# Reading a minibinder interface on a bacterial acetyltransferase

The surface covered by this binder ran from a cleft lined with aromatic side chains, across exposed β-strands, to a set of polar loops. It belonged to the bacterial [ribosomal protein bS18]-alanine N-acetyltransferase. The 66-residue minibinder laid its N-terminal loop in the cleft and rested three helices on the surrounding surface. All structures and binding effects described here were inferred by computation, not observed.

Target sequence: MIEILPFQSSDLEAVLDIEHQVYALPWSRASYEDLLVQDSIQMWAAKKNGRLVGYMLSQLGGDDAELHTIAVSPDMQGQGIGRMLMQHFFADAMKRRLNSLFLQVRLSNERALALYRSFGFEVVGLRKRYYSDNHEDAFVMRCSLTQD

Starting binder: QAYARPDPKNPEELKKSPLSSLKKEVEKFEKEFKKSGKSKEEYRKELFEQAEEAYAELRKSNKNYQ

Structure prediction before any mutation:
Amino acid sequence: MIEILPFQSSDLEAVLDIEHQVYALPWSRASYEDLLVQDSIQMWAAKKNGRLVGYMLSQLGGDDAELHTIAVSPDMQGQGIGRMLMQHFFADAMKRRLNSLFLQVRLSNERALALYRSFGFEVVGLRKRYYSDNHEDAFVMRCSLTQD
Amino acid sequence: QAYARPDPKNPEELKKSPLSSLKKEVEKFEKEFKKSGKSKEEYRKELFEQAEEAYAELRKSNKNYQ
Repeated sequence: MIEILPFQSSDLEAVLDIEHQVYALPWSRASYEDLLVQDSIQMWAAKKNGRLVGYMLSQLGGDDAELHTIAVSPDMQGQGIGRMLMQHFFADAMKRRLNSLFLQVRLSNERALALYRSFGFEVVGLRKRYYSDNHEDAFVMRCSLTQD
Repeated sequence: QAYARPDPKNPEELKKSPLSSLKKEVEKFEKEFKKSGKSKEEYRKELFEQAEEAYAELRKSNKNYQ
């Protein structure tokens, strides 16, 4: 029922609709279009019966990647879609033989912090007054994919 | 509802060196951690507590949300 599929340009309107519902600082259409022309960007859609219900965007950098955004439509939250997107991110990262995955997250986003910890992310940095809306700090988190 | 993201105010930074600024912050963290003499778990706990206190103060002073 829920499928994780490569992003298609026809999905962008639905992505922007979700973006404006869930983010205090939504990215613009132009920002998405500028990112999506870069070879380092990977974007995936979660779809239920053809309807976009979630998405994620990550960026490759050398032997590592950063998760830049992951979101689920408000009416579809609590159904494990965020976890499915994360599982796909990890599967793709292992296929690419990446070393580490990175992300930035608000302290106040307790649900996201719990999700990321469940995948083995740990806090490895702090960016003070990072978010321009309320000057909240950002945690930098990392998950190592290499054994040792 | 949102999970992770850079600040959308400056998305152009994502085009140039997406991981370099994060890696600088990680290097700063590792340096400060080594100087502390604490376990990694203890250092992370203190960092988390400091950030939570700072956020609580910002929430009290943010009149635009009331």

Each trial made one or more swaps in the incumbent, the best binder so far, and was judged against it. A tolerated trial left the prediction about level, and only advantageous trials were carried forward.

## Helix 1 and the wider interface

In trial 1, Leu14→Ile was predicted to be tolerated. In helix 1, leucine had touched target Trp27, Leu35 and His68, with a backbone hydrogen bond to Gln59. Isoleucine, which branches closer to the backbone, kept only the Leu35 contact, at no evident cost. Leu14 stayed.

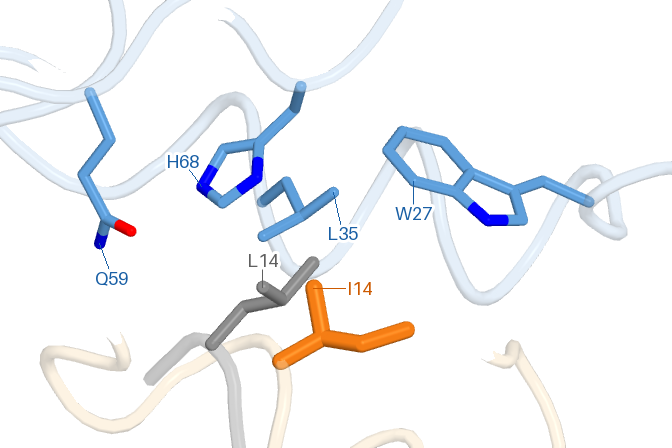
Leu14→Ile, with the old side chain gray, the new one orange, and target Trp27, Leu35, Gln59 and His68 blue. Only one of the repeated predictions is pictured each time, with dashes for its possible hydrogen bonds; the description keeps to bonds found in a majority of the models.

Trial 2, Pro11→Tyr/Arg44→Glu, was predicted to be advantageous and became the incumbent. Position 11 in helix 1 moved from target Ser31 to Leu35, a suitable nonpolar partner for a ring. Position 44 in helix 3 reversed its charge and traded a salt bridge with target Glu122 for one with Arg117, keeping its hydrogen bond to the Val123 backbone. Neither swap could be credited alone.

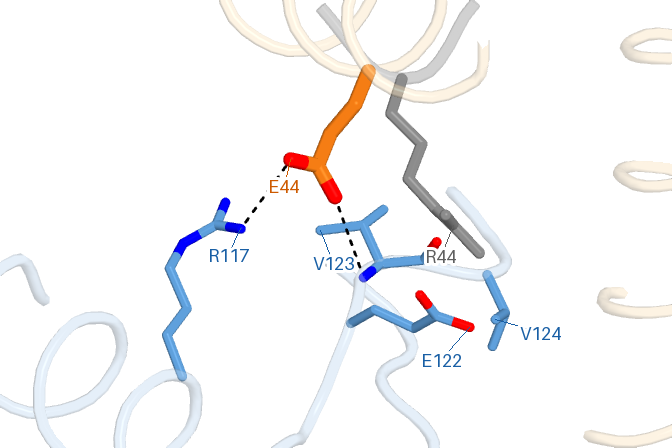
Arg44→Glu beside target Arg117, Glu122, Val123 and Val124.

Trial 3 combined Tyr11→Leu/Glu25→Ala/Glu44→Arg/Leu58→Lys, a set predicted to be tolerated. Leu11 leaned on target Trp27 instead of Leu35, Ala25 in helix 2 still reached target Arg127, and Arg44 paired again with target Glu122. In helix 3, Lys58 gave up target His135 and only grazed Asn134. Gains and losses may have cancelled.

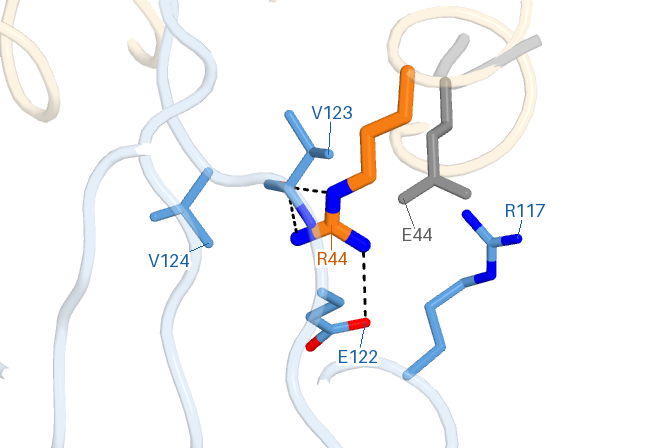
Glu44→Arg near target Arg117, Glu122 and Val123.

Tyr3→Phe/Tyr55→Trp, in trial 4, was also predicted to be tolerated. Without its hydroxyl, the ring at loop position 3 still lay against target Ile70, Ala112 and Leu115, consistent with a mostly nonpolar pocket. The larger Trp55 in helix 3 met target Asn134 in place of Ser108 and Glu136.

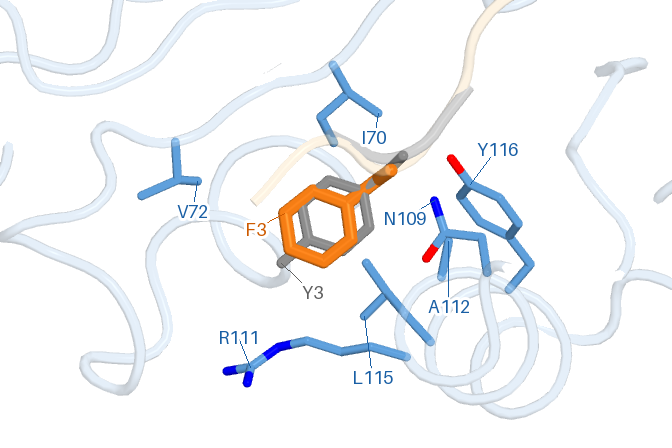
Tyr3→Phe among target Ile70, Ala112, Leu115 and Tyr116.

## Around the linker between helices 1 and 2

For Tyr11→Ile/Pro18→Ile, trial 5, the predicted effect was damaging. Tyr11 had rested on target Leu35 and the linker's Pro18 on target Gln59, but the variant could not be placed reliably, leaving no new contacts to interpret. Proline restricts the backbone, so losing it may have loosened the linker, although this trial did not separate the swaps.

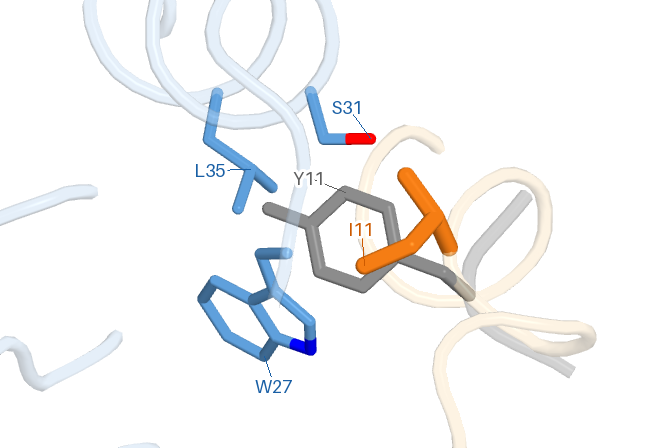
Tyr11→Ile with target Trp27, Ser31 and Leu35.

Trial 6 made Leu19→Phe/Leu22→Val and was likewise predicted to be damaging. Leu19 had fitted against target Gly61, Asp64, Ala65, Glu66 and Phe102, while Leu22 in helix 2 covered target Glu66, Gln104 and Val140. Again no trustworthy arrangement emerged. A rigid ring might have crowded the first site, or valine might have underfilled the second.

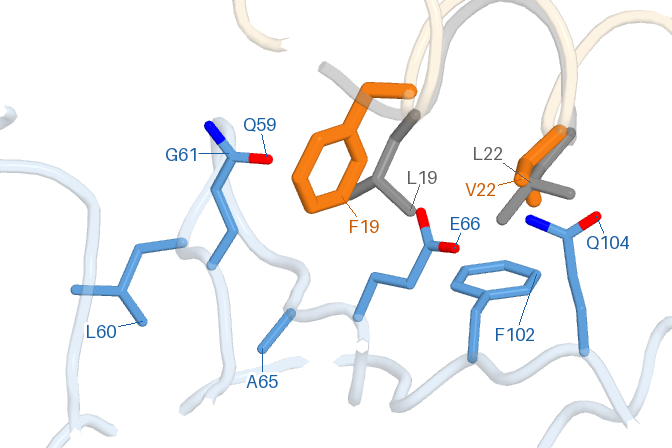
Leu19→Phe/Leu22→Val near target Gly61, Ala65, Glu66, Phe102 and Gln104.

Tyr11→Glu/Phe29→Tyr was predicted to be tolerated in trial 7. Glu11 left target Leu35 for Trp27 and hydrogen bonds with Ser28 and Ser31, suggesting that this edge of the cleft could accept polar chemistry too. In helix 2, Tyr29 covered target Val123, Val124 and Gly125 just as phenylalanine had.

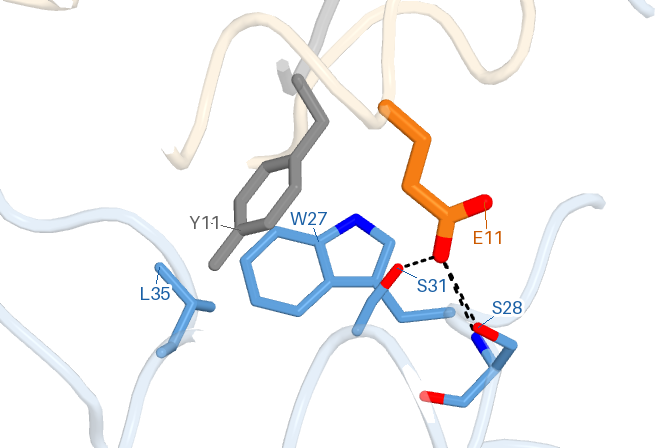
Tyr11→Glu beside target Trp27, Ser28, Ser31 and Leu35.

Trial 8 tested Arg5→Glu/Phe29→Tyr, and the pair was predicted to be tolerated. In the N-terminal loop, Arg5 had formed a salt bridge with target Glu19, lain against Tyr23 and Trp27, and made backbone hydrogen bonds with His68, Gln104 and Tyr131. Glu5 merely touched target Tyr131, while Tyr29 remained over target Val124 and Gly125. The contacts did not explain why such a loss cost so little.

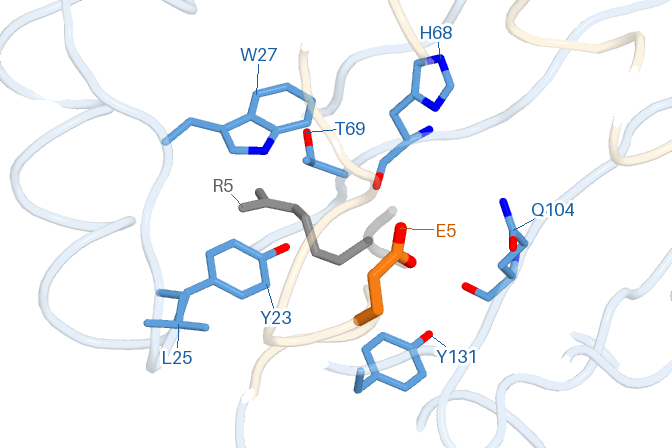
Arg5→Glu among target Tyr23, Trp27, His68, Gln104 and Tyr131.

With Leu19→Tyr/Leu47→Gln, trial 9 was predicted to be damaging, and its binding geometry was uncertain. Leu47 in helix 3 had only brushed target Leu126, whereas Leu19 had been closely fitted around target Ala65. Since phenylalanine at position 19 had also accompanied a setback, aromatic bulk there was the likelier cause, though it was not tested alone.

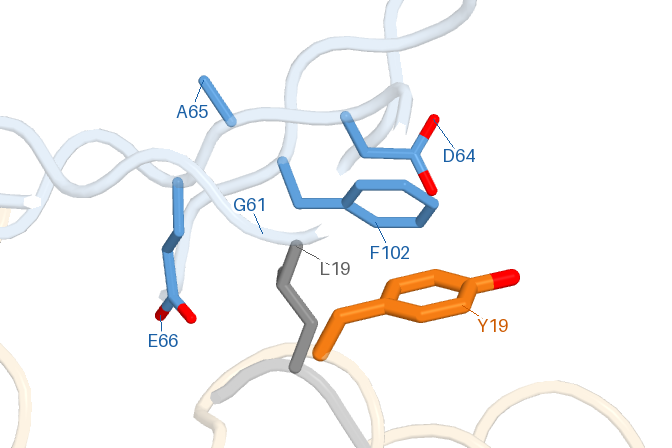
Leu19→Tyr with target Gly61, Asp64, Ala65, Glu66 and Phe102.

## The cleft and its outskirts

The single swap of trial 10, Ala2→Asn, was predicted to be tolerated. Near the binder's N-terminus, asparagine preserved alanine's contact with target Tyr23 and its backbone hydrogen bond to Asn109, but lost Val22. Its amide found no new partner.

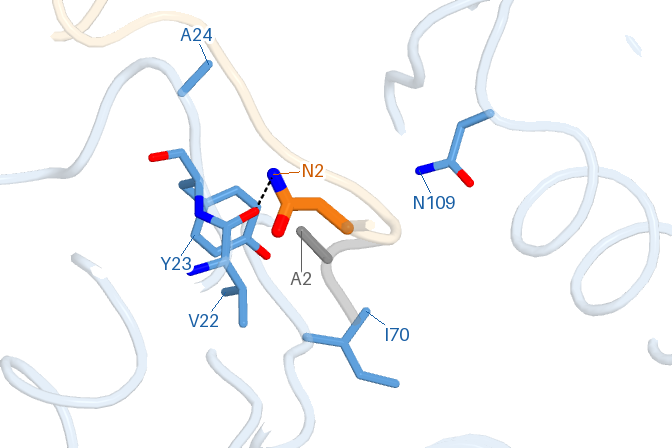
Ala2→Asn near target Val22, Tyr23 and Asn109.

Trial 11 brought Tyr11→Ile/Phe29→Leu, again predicted to be tolerated. Ile11 kept target Leu35 and added Trp27 and Ser31. The smaller Leu29 hardly reached target Val124 and Gly125, but binder Leu47 settled onto that stretch, perhaps compensating. Because Ile11 was accepted here, Pro18→Ile became the stronger suspect in trial 5.

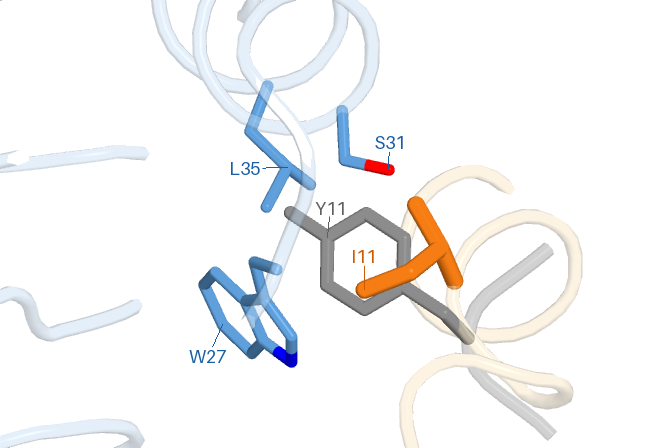
Tyr11→Ile beside target Trp27, Ser31 and Leu35.

In trial 12, the prediction was that Ala4→Pro/Lys23→Arg would be tolerated. Pro4 exchanged alanine's backbone hydrogen bonds to target Tyr23 and Tyr116 for nonpolar contact with Ile70 and Tyr116, and still touched Leu67. In helix 2, Arg23 preserved the salt bridge to target Asp64 and added a hydrogen bond to the Gly61 backbone, without net benefit.

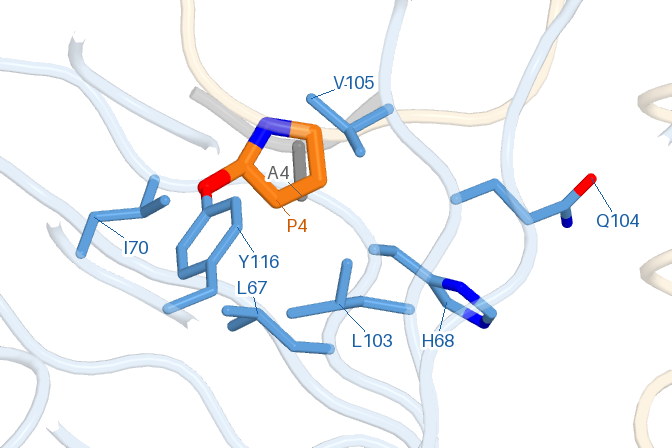
Ala4→Pro among target Leu67, Ile70 and Tyr116.

Tyr3→Gly/Tyr11→Leu, trial 13, was predicted to be tolerated. Glycine surrendered the ring's contacts with target Ile70, Ala112, Leu115 and Tyr116, yet retained the backbone hydrogen bond to Ile70. Leu11 again moved from target Leu35 to Trp27. The main chain at position 3 may therefore have mattered more than its side chain.

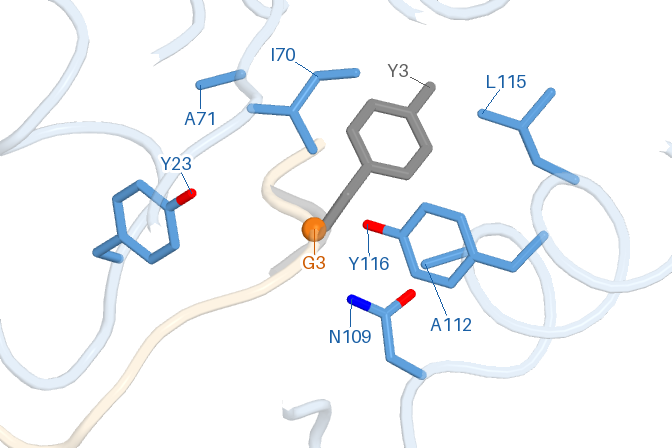
Tyr3→Gly with target Ile70, Ala112, Leu115 and Tyr116.

Trial 14 paired Glu12→Asp/Leu58→Gln, also predicted to be tolerated. Position 12 in helix 1 had no lasting contact with the target in either form. Gln58 replaced leucine's contact with target His135 by a hydrogen bond to the Asn134 backbone, apparently an even trade on this polar loop.

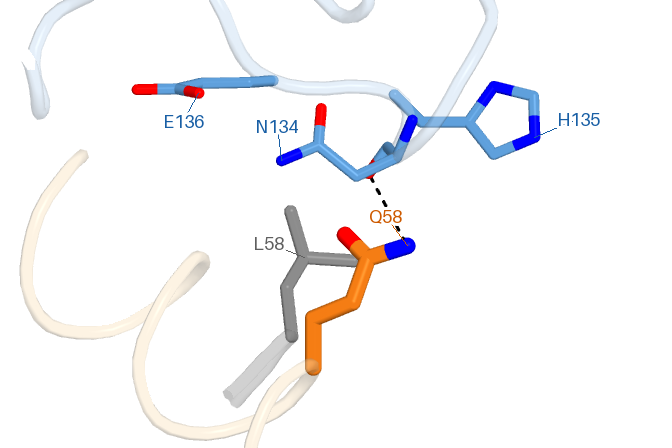
Leu58→Gln beside target Asn134, His135 and Glu136.

## Helix 3 and the exposed strands

Glu44→Arg/Phe48→Val was predicted to be advantageous in trial 15, and both swaps were kept. Arg44 left target Arg117 and restored the original salt bridge with Glu122. The compact Val48 held on to target Phe139 and touched Val123 instead of Leu107. Arginine had returned in trial 3 without overall gain, so valine or the pairing may have mattered, although that trial's other swaps blurred the comparison.

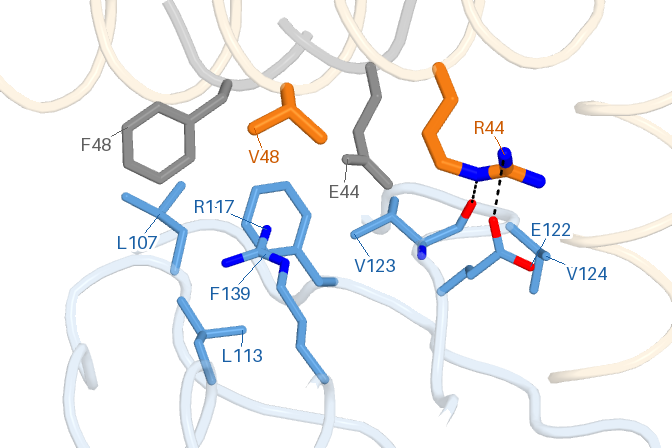
Glu44→Arg/Phe48→Val near target Leu107, Arg117, Glu122, Val123 and Phe139.

Trial 16, Ala2→Asn/Leu47→Phe, was predicted to be advantageous and supplied the next incumbent. Leu47 had reached only target Leu126, whereas the broad ring of Phe47 spread over target Val123, Gly125 and Leu126. Asn2 made the same contacts as in trial 10, where it had been neutral alone, which pointed to phenylalanine as the probable contributor.

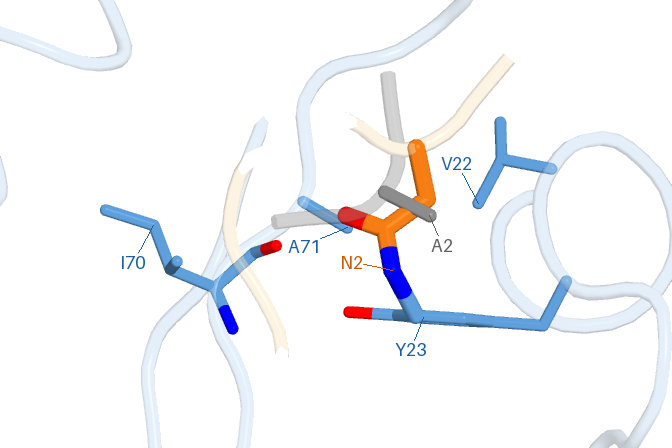
Ala2→Asn with target Val22, Tyr23, Ile70 and Ala71.

## The N-terminal loop and helix 2

Trial 17 introduced Ala4→Asn/Asn10→His/Leu22→Val/Val26→Ala, together predicted to be advantageous, and all were carried forward. Ala4 had engaged only target Tyr116. Asn4, whose amide can both donate and accept hydrogen bonds, bonded to target Tyr116 and the backbones of Leu67 and His68, and also reached Tyr23 and Val105. Loop position 10, previously without a steady partner, now lay against target Tyr130 and bonded to its backbone.

In helix 2, Val22 kept most of leucine's partners, exchanging target Arg127 for Phe102, and Ala26 still touched target Val124. The new polar bonds were a plausible source of the gain, but no swap was isolated. The acceptance of Val22 also strengthened the case against Phe19 in trial 6.

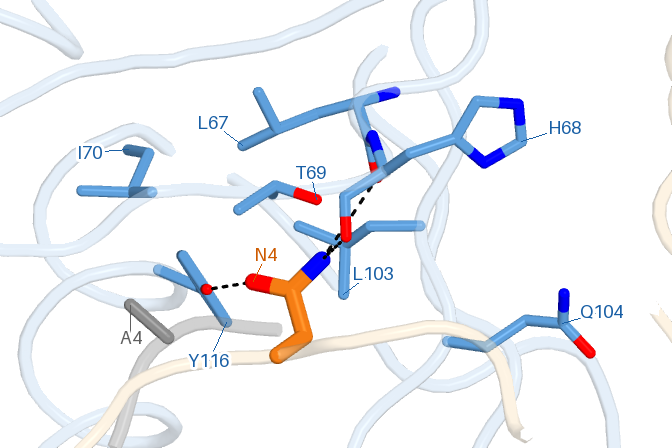
Ala4→Asn, with the old binder laid onto the new pose, among target Leu67, His68, Gln104 and Tyr116.

In trial 18, Asn4→Leu/Phe29→Asn was predicted to be severely damaging. Leu4 lost asparagine's hydrogen bonds and lay instead against target Tyr23, Arg106 and Tyr131. Nearby, binder Tyr3 lost target Ala112 and Leu115, and binder Pro8 lost target Trp27. Asn29 still touched target Val124 and added Gly125. Since alanine and proline had both fitted at position 4, leucine's bulk may have displaced the loop, though removing the ring from helix 2 could also have contributed.

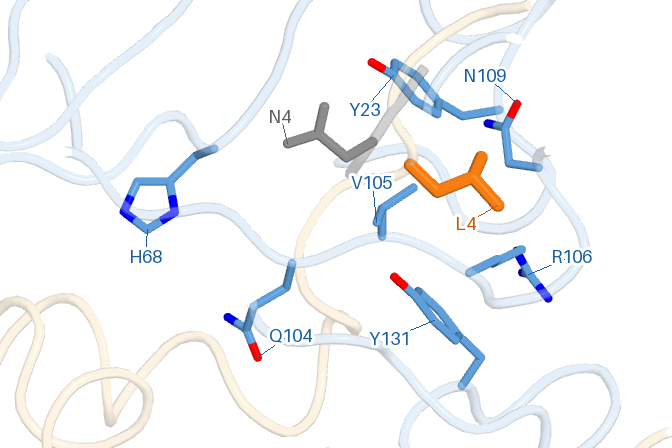
Asn4→Leu near target Tyr23, Val105, Arg106 and Tyr131.

Pro6→Val, alone in trial 19, was predicted to be advantageous and was kept. Valine preserved proline's contacts with target Trp27 and His68 and added a backbone-to-backbone hydrogen bond with His68. Unlike proline, valine has a backbone NH to donate, which offered a likely explanation. Binder Asn4 meanwhile released target His68 and gained a backbone bond with Ile70.

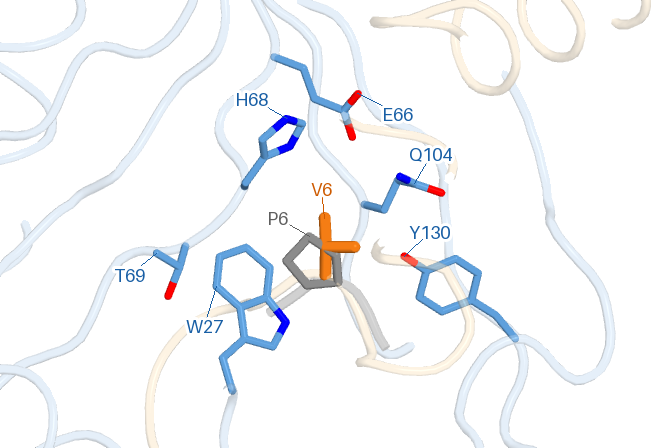
Pro6→Val among target Trp27, Glu66, His68 and Gln104.

## The interface as a whole

The design from trial 19 was the best overall and was predicted to be far better than the start. It carried Ala2→Asn/Ala4→Asn/Pro6→Val/Asn10→His/Pro11→Tyr/Leu22→Val/Val26→Ala/Leu47→Phe/Phe48→Val, with Arg44 restored, and its interface was modelled with confidence.

Final binder: QNYNRVDPKHYEELKKSPLSSVKKEAEKFEKEFKKSGKSKEEYRKEFVEQAEEAYAELRKSNKNYQ

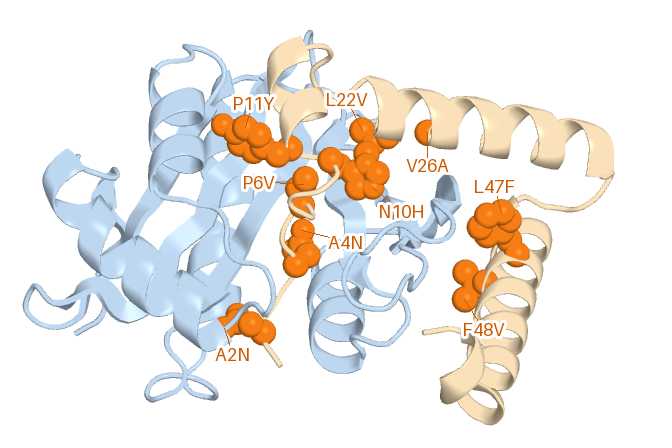
The final complex, with the target pale blue, the binder pale orange and side chains that differ from the start as orange spheres.

In the cleft, the predictions favored a binder loop that hydrogen-bonded to the target backbone from Leu67 to Ile70. That meant a compact polar side chain such as asparagine at binder position 4, and a residue with a free backbone NH, such as valine, at position 6. Binder His10 extended the contact to target Tyr130. Binder Tyr3 and Arg5 made extensive contacts yet appeared replaceable, and position 11 accepted aromatic, aliphatic and acidic side chains.

Across the strands, the predictions favored retaining binder Pro18 and Leu19, with a modest aliphatic residue at 22 and a positive charge at 23 facing target Asp64. On helix 3, the preferred combination was arginine at 44 opposite target Glu122, an aromatic ring at 47 and a smaller nonpolar side chain at 48. The changes to avoid, each inferred from paired swaps, were aromatic rings at 19, isoleucine in place of Pro18, and above all a bulky nonpolar residue at 4 together with a small polar one at 29.